# Mutations in a minibinder against a glutaredoxin domain-containing protein

The target is a glutaredoxin domain-containing protein from Coprobacillaceae.

Target sequence: MKKWIVCLLSLLLITGCTQKKVALPKPVTIEFYSVKTCSECIAFKKNAIPYLKKRYKDITIKMYDMDDTKTTDHYNQAINSLKDFDDEYYGLGPFIYVKGYFALLGYETDDEEILAKDIERVTNGKKPTQDFNNRRFTVK

Starting binder sequence: DRYFRIALMKLLSKYDKEIREGADEGSPEFQELVEAIIRLLRFMAEREILSTEDIRYFAESYRGTPIGEALEEILRERERREAAAA

Folding the sequences together gives this model.
Amino acid sequence: MKKWIVCLLSLLLITGCTQKKVALPKPVTIEFYSVKTCSECIAFKKNAIPYLKKRYKDITIKMYDMDDTKTTDHYNQAINSLKDFDDEYYGLGPFIYVKGYFALLGYETDDEEILAKDIERVTNGKKPTQDFNNRRFTVK
Amino acid sequence: DRYFRIALMKLLSKYDKEIREGADEGSPEFQELVEAIIRLLRFMAEREILSTEDIRYFAESYRGTPIGEALEEILRERERREAAAA
């Protein structure tokens, strides 16, 4: 009975831990810059945003429309904080800025899993993975 | 028109970066940038690509600069035209 109860409690603890949201070391803000009639922007909203919100307790997602004049200052501050952001990419969407860490240009199916991995890495003081290659731009 | 709006945002990004990095505001290169921004703003205002609200937003954002002064002038001209049409 005692051994049997210990096994059940351990199983419940493991199950409970795997069902809870991941706590990030620091609160993270993602600034999502969208363009009208952008299929990748729609896909990010549909797939990536729910995935990230379900997974993390301490994540805030701010949505900006590139056609809104008030987006100008936020967008320009974001791109001016990045290393090696090529001028030819200016204004392209979706632009996904993990504030203070890196930005991702474009969204493809399953990118949200790689994005989650990189968020966890950078908030723990590690470099992001190489999986995004030429689509990721780090903060200076 | 979206491509003019993007062009304006890009020029303003360059201006903001140069000011932050301590640009020589008397240099020909910087003055050419400021003039290009002002010409684009006047074109966009004349073509009504910028609303009165847009002009006010940028005028406040660039207050105290030659860009902001040009925007305030554009705003006064727009308001006079609107008053004359009322």

All structures and binding effects described here come from computation rather than measurement.

## The contact face of binder helix 1

The first variant introduces R5Y and R20F into helix 1 of the binder. In the starting design, Arg5 hydrogen-bonds to target Thr69, while Arg20 lies near the like charge of target Lys140. The pair is predicted to weaken binding greatly, and the binder can no longer be placed reliably on the target. Any relief of repulsion at position 20 is apparently outweighed, although either aromatic ring could be responsible.

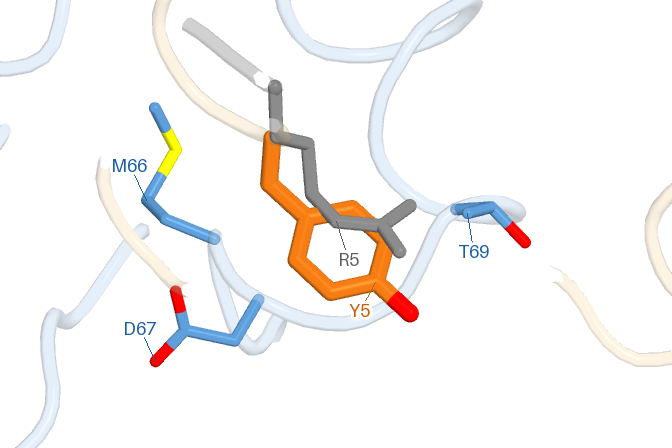
Binder mutation R5Y beside target Met66, Asp67 and Thr69, with the old side chain in gray, the new one in orange and target residues in blue. Each close-up shows one of several predicted models, with close polar atoms joined by dashes; the text goes by what most predictions agree on, which may be fewer bonds.

Again from the starting design, M9F is combined with R20H. Binder Met9 rests against target Thr72 and Tyr90 and makes backbone hydrogen bonds with Asn76 and Tyr90; Arg20 neighbors target Lys140. The modelled interaction gets much weaker, with no dependable binding geometry. A rigid ring may fit poorly where flexible methionine sits, but its effect cannot be separated from that of the histidine.

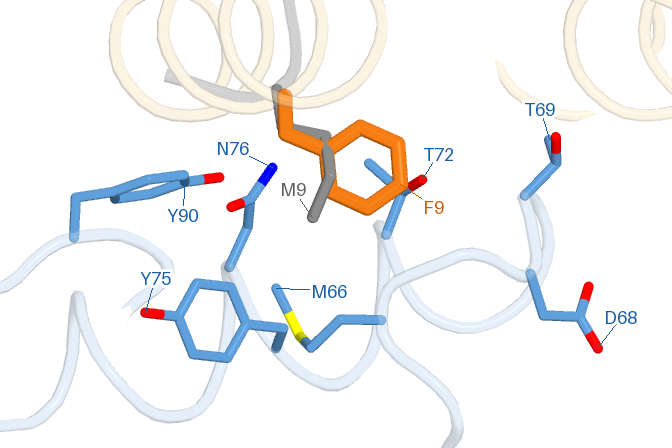
M9F among target residues including Thr72, Tyr75, Asn76 and Tyr90.

R2L and K17S remove positive charges from helix 1, where Arg2 forms a salt bridge with target Asp67 and Lys17 sits near target Lys140. This variant is predicted to be strongly deleterious, and its placement is uncertain. Leucine cannot pair with a carboxylate, which plausibly costs more than is gained by easing repulsion between the lysines.

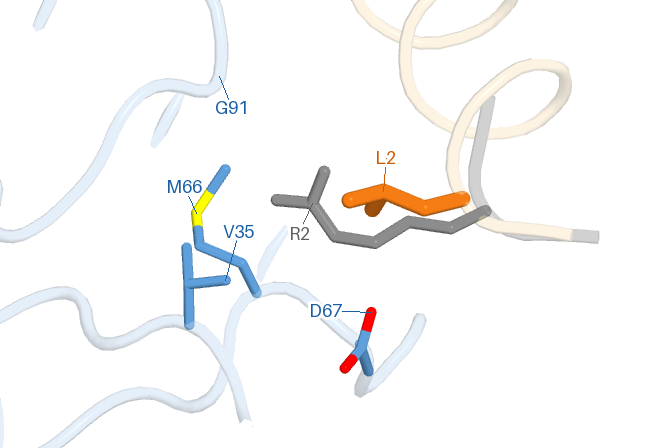
R2L, overlaid on the parent's pose, with target Val35, Met66, Asp67 and Gly91.

R5T alone replaces the binder arginine that hydrogen-bonds to target Thr69. It is predicted to diminish binding sharply, so the starting design remains the parent sequence. No reliable complex emerges. Because threonine can also form hydrogen bonds, the result suggests that polarity is insufficient here and that arginine's reach or charge matters. Threonine's branched side chain is also less suited to a helix.

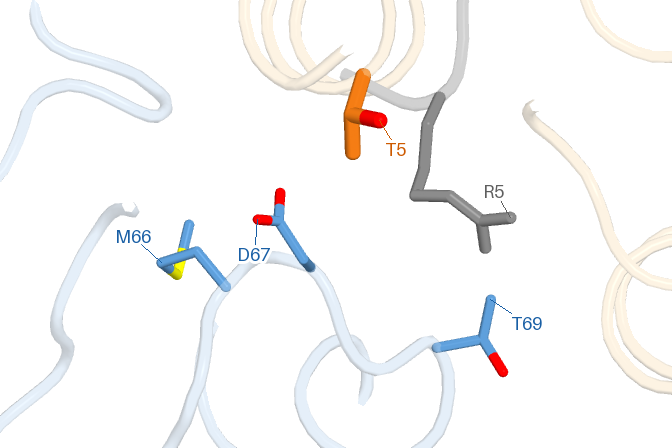
R5T near target Met66, Asp67 and Thr69.

S13G removes the side chain of binder Ser13, which lies against target Asn76 and Tyr90 and has both side-chain and backbone hydrogen bonding with Asn80. The modelled interaction gets stronger, and this variant becomes the parent sequence. Gly13 only grazes target Asn76 and Asn80, but contacts appear elsewhere: binder Ile6 meets target Gly91, binder Met9 meets target Met66, and binder Lys10 gains a backbone hydrogen bond with target Tyr90. Binder Arg20 also leaves the vicinity of target Lys140. Although glycine usually destabilizes helices, its small size may let this one settle more snugly against the target.

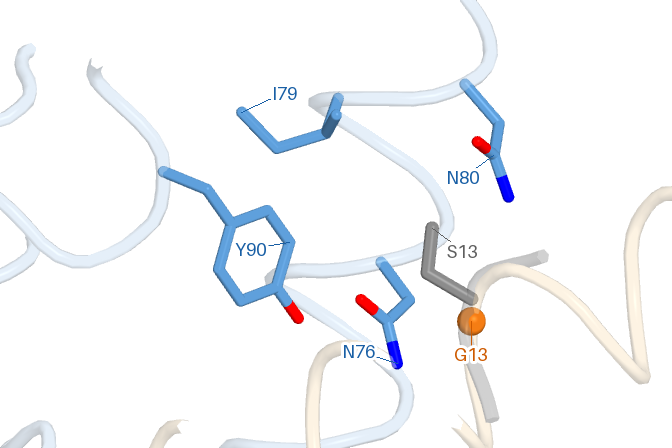
S13G facing target Asn76, Ile79, Asn80 and Tyr90.

To this parent, the next variant adds K17R, E18L and R63A. Binder Lys17 is close to target Lys140, whereas Glu18 and the loop residue Arg63 have no persistent target contact. Together the mutations are predicted to be beneficial, and all are carried forward. Arg17 now lies against target Asn80, while Leu18 and Ala63 stay outside the interface. Exchanging a repulsive approach for a packing contact is a reasonable explanation, though the other two mutations may contribute.

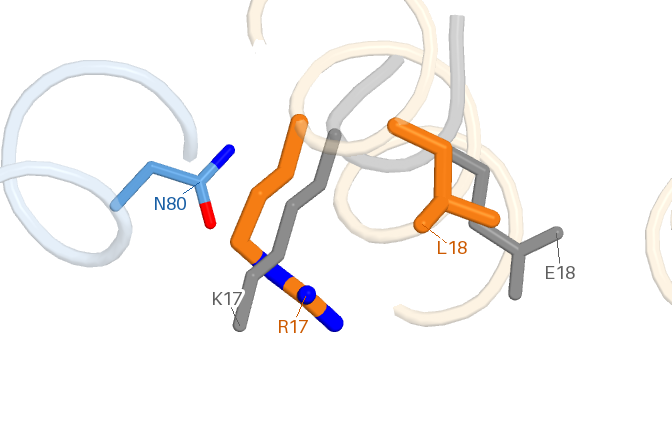
K17R and E18L, shown with target Asn80.

R5W and K10L put hydrophobic side chains in place of binder Arg5, which hydrogen-bonds to target Thr69, and Lys10, which touches target Asp87 and Tyr90 and has a backbone hydrogen bond with the latter. The combination is predicted to weaken binding severely and is dropped. The binder has no well-defined position, perhaps because it loses positive charge near target Asp67 and Asp87 at once.

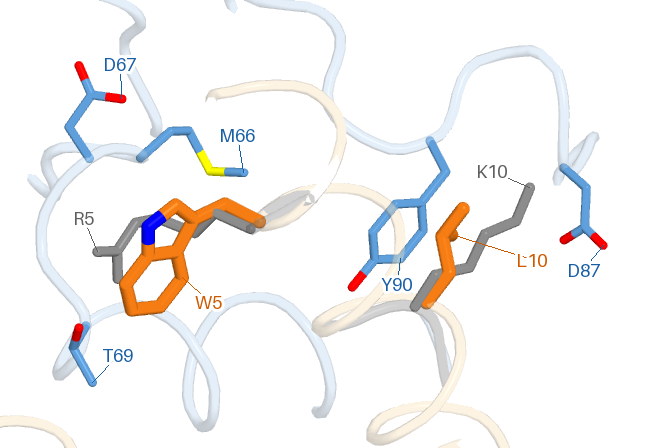
R5W and K10L, overlaid on the parent's pose, with target Met66, Asp67, Thr69, Asp87 and Tyr90.

## Binder helix 3 alongside helix 1

K10R, D54G and F58K span both contact helices. Binder Lys10 lies against target Asp87 and Tyr90; on helix 3, Asp54 touches and hydrogen-bonds to target Thr69, and Phe58 covers target Thr69 and Thr72. The modelled interaction gets far weaker, leaving the parent sequence unchanged. New contacts cannot be assigned with confidence. Stripping both the aspartate and the aromatic ring from around target Thr69 is a likely cause, but even the conservative K10R cannot be excluded.

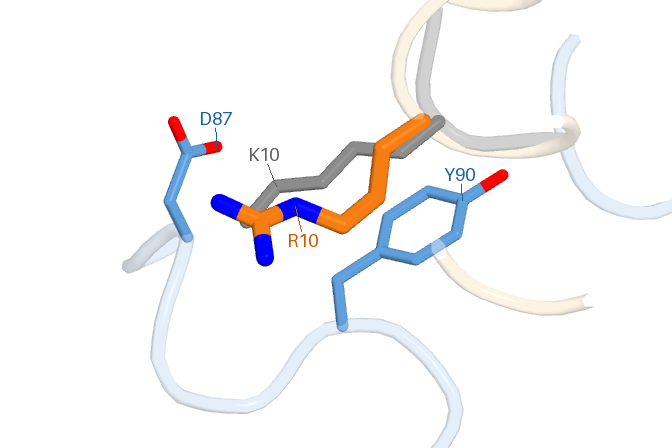
K10R, overlaid on the parent's pose, beside target Asp87 and Tyr90.

Another variant combines R17K, L18M and F58Y. In the parent, Arg17 contacts target Asn80, Leu18 has no lasting partner on the target, and Phe58 lies over target Thr69 and Thr72. The set is predicted to be highly deleterious and is not kept. Binder Tyr58 preserves the ring's contacts and adds a hydrogen bond to target Thr72, but Lys17 again approaches target Lys140. The hydrogen bonds from binder Arg5 to target Thr69 and from binder Gly13 to target Asn80 disappear, suggesting that the cost falls on helix 1.

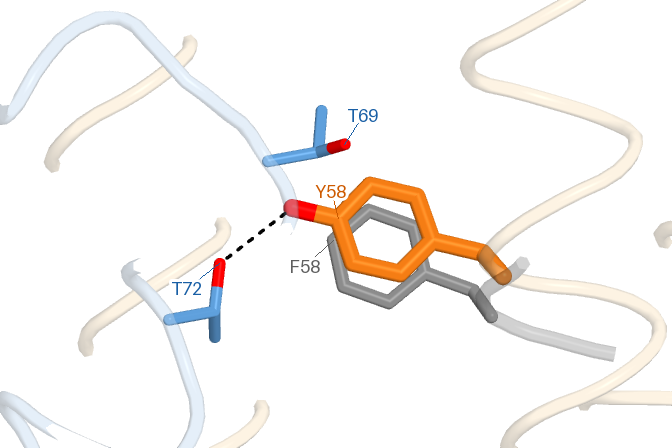
F58Y beside target Thr69 and Thr72.

F58Y is next paired with R20N. Binder Phe58 contacts target Thr69 and Thr72 as before, and Arg20 has no regular target contact in this parent. This pairing is predicted to boost binding and becomes the parent sequence. Tyr58 again keeps the packing and hydrogen-bonds to target Thr72, binder Ser61 gains a hydrogen bond to target Asp73, and Asn20 remains unengaged. A ring bearing a hydroxyl seems well matched to threonines, which offer both methyl and hydroxyl groups. R20N may share the credit, but the comparison points to R17K or L18M as the liability in the preceding variant.

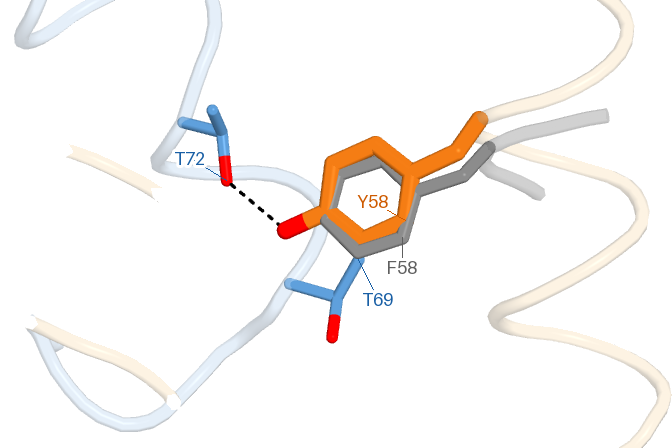
F58Y in the variant that also carries R20N, with target Thr69 and Thr72.

I55L in helix 3 and P66E in helix 4 alter binder residues with no sustained target contact. They are predicted to be neutral and are not retained. Neither new side chain engages the target, consistent with positions that have little bearing on the interface.

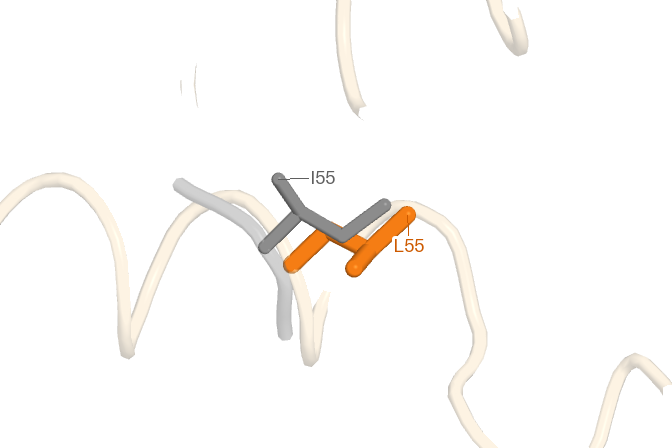
I55L, with no target residue close enough to be drawn.

E21V and Y57L change binder Glu21, which only brushes target Lys140, and Tyr57, which lies against target Thr69 and Lys70 and hydrogen-bonds to Asp73. The variant is predicted to diminish binding greatly and is set aside. Its docking is unresolved. Leucine offers neither tyrosine's broad ring nor its hydroxyl, making Y57L the likelier cause, although E21V also removes a negative charge near a target lysine.

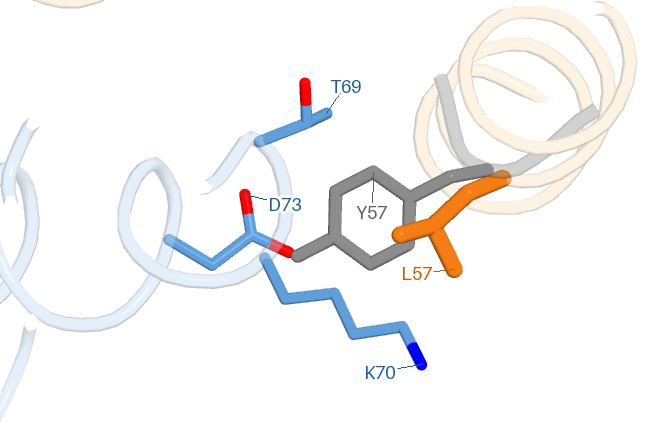
Y57L, overlaid on the parent's pose, with target Thr69, Lys70 and Asp73.

## The amino-terminal end of helix 1 and the surrounding scaffold

R2N, R5L and I6D cluster at the start of the binder. Arg2 forms the salt bridge with target Asp67, Arg5 only skims that aspartate in the current parent, and Ile6 rests on target Tyr90 and Gly91. Here the modelled interaction gets much weaker, no trustworthy arrangement is found, and the parent stands. Losing the salt bridge and pressing a carboxylate against an aromatic surface could each be costly.

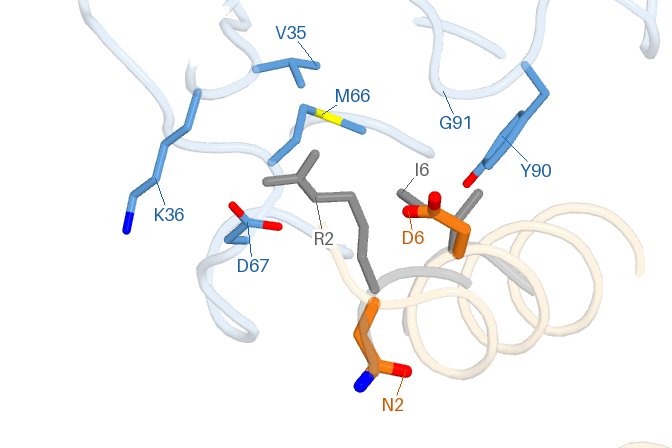
I6D and R2N, overlaid on the parent's pose, with target residues including Asp67, Tyr90 and Gly91.

R5V is tested with E46A. Binder Arg5 has only its glancing contact with target Asp67, and Glu46 in helix 2 lies outside the interface. The mutations are predicted to weaken binding markedly and are discarded. Neither new residue holds a target contact, and packing is lost between binder Met9 and target Tyr75, binder Lys10 and target Asp87, and binder Asp54 and target Thr69. Such scattered losses suggest a shift of the whole binder, so Arg5 may matter more than its light contact implies.

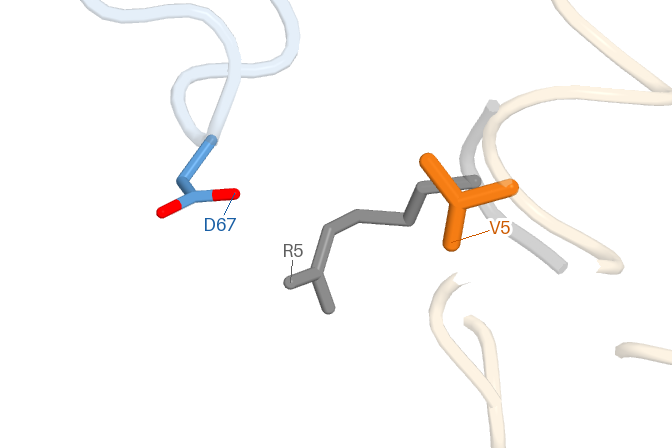
R5V beside target Asp67.

L41A in helix 2 and R78S in helix 4 shorten binder side chains that make no consistent contact with the target. The pair is predicted to strengthen binding and enters the parent sequence. Ala41 and Ser78 do not engage the target either, so the contacts do not explain the gain.

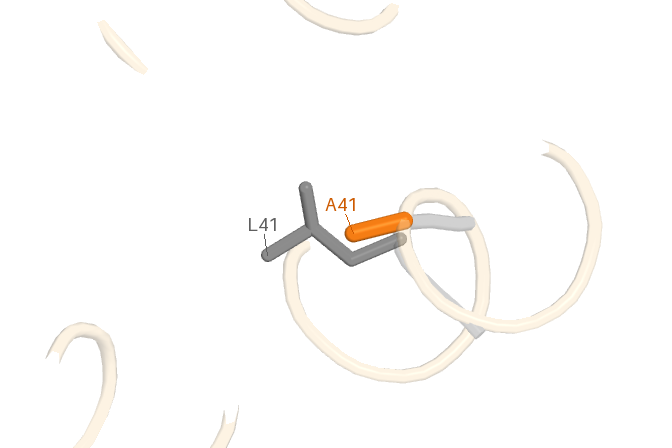
L41A, with no target residue near enough to appear.

On this parent, R5V is combined with F4L. Binder Arg5 here hydrogen-bonds to target Thr69, while Phe4 has no stable target contact. The variant is predicted to be deleterious and is not adopted. Neither Leu4 nor Val5 maintains contact with the target. The missing hydrogen bond offers an explanation in keeping with the other replacements of Arg5, though F4L may also play a part.

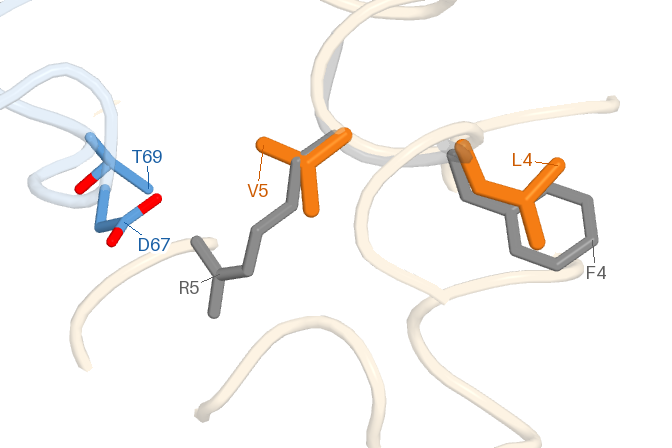
R5V and F4L with target Asp67 and Thr69.

E48R reverses the charge of binder Glu48, a loop residue outside the interface. The modelled interaction is essentially unchanged, and the parent sequence is kept. Arg48 finds no partner on the target, suggesting that extra positive charge does little without a suitable neighbor.

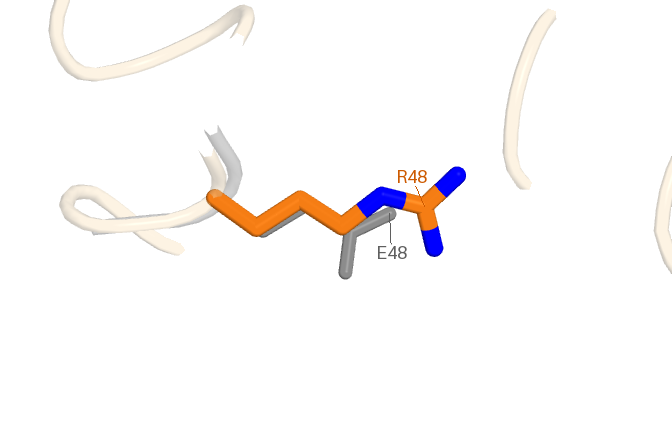
E48R, with no target residue within drawing distance.

E35Q in helix 2 is paired with P66E in helix 4; neither Glu35 nor Pro66 of the binder regularly touches the target. This combination is predicted to be neutral and is not carried forward. The new residues also stay off the interface, which probably accounts for the lack of effect.

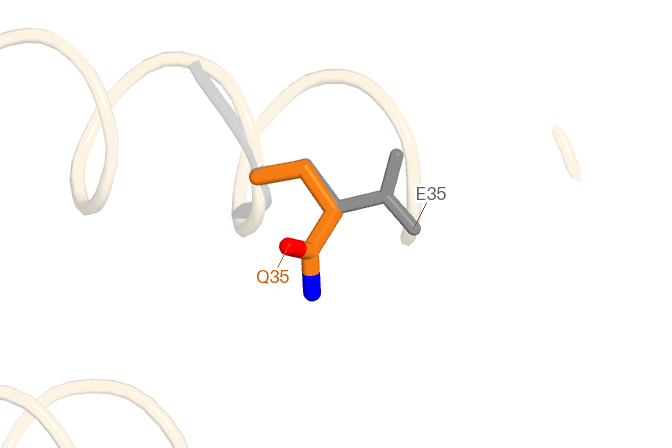
E35Q, with no target residue close enough to show.

## The interface as a whole

The best design carries S13G, K17R, E18L, R20N, L41A, F58Y, R63A and R78S. Its interface is predicted with confidence, and its modelled interaction is much stronger than that of the starting design.

Final binder sequence: DRYFRIALMKLLGKYDRLINEGADEGSPEFQELVEAIIRLARFMAEREILSTEDIRYYAESYAGTPIGEALEEILRESERREAAAA

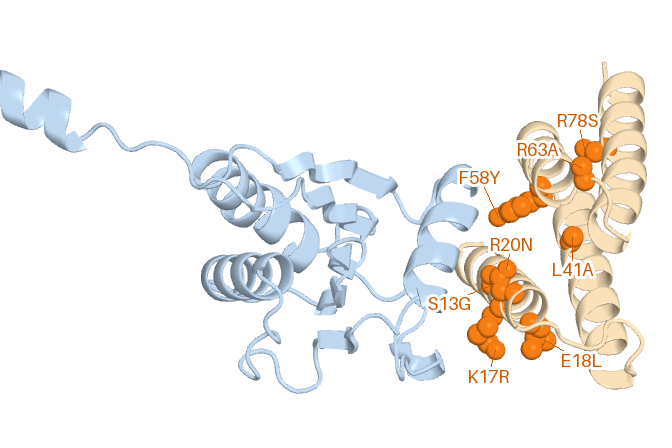
The final complex, with the target in pale blue, the binder in pale orange and side chains that differ from the start as orange spheres.

The predictions favor a binder whose helix 1 sets hydrophobic residues among basic ones. Ile6 and Met9 supply nonpolar surface against target Tyr90, with Met9 also reaching target Thr72 and Tyr75. Around them, the long, positive side chains of Arg2, Arg5 and Lys10 meet target Asp67, Thr69 and Asp87, respectively. Opposite target Asn80, the preference is for glycine at binder position 13 and, less certainly, arginine over lysine at 17. On helix 3, the favored residues combine packing with hydrogen bonding: Asp54 with target Thr69, Tyr57 with target Thr69, Lys70 and Asp73, and Tyr58 with target Thr69 and Thr72.

The predictions disfavor every tested replacement of binder Arg5. They also argue against removing the charge at binder positions 2 or 10, placing an acid at 6 or a ring at 9, and giving up Asp54 or the aromatic rings at 57 and 58. Among these preferences, only those for Arg5 and Gly13 are supported by single mutations; the rest are inferred from combined mutations and modelled contacts.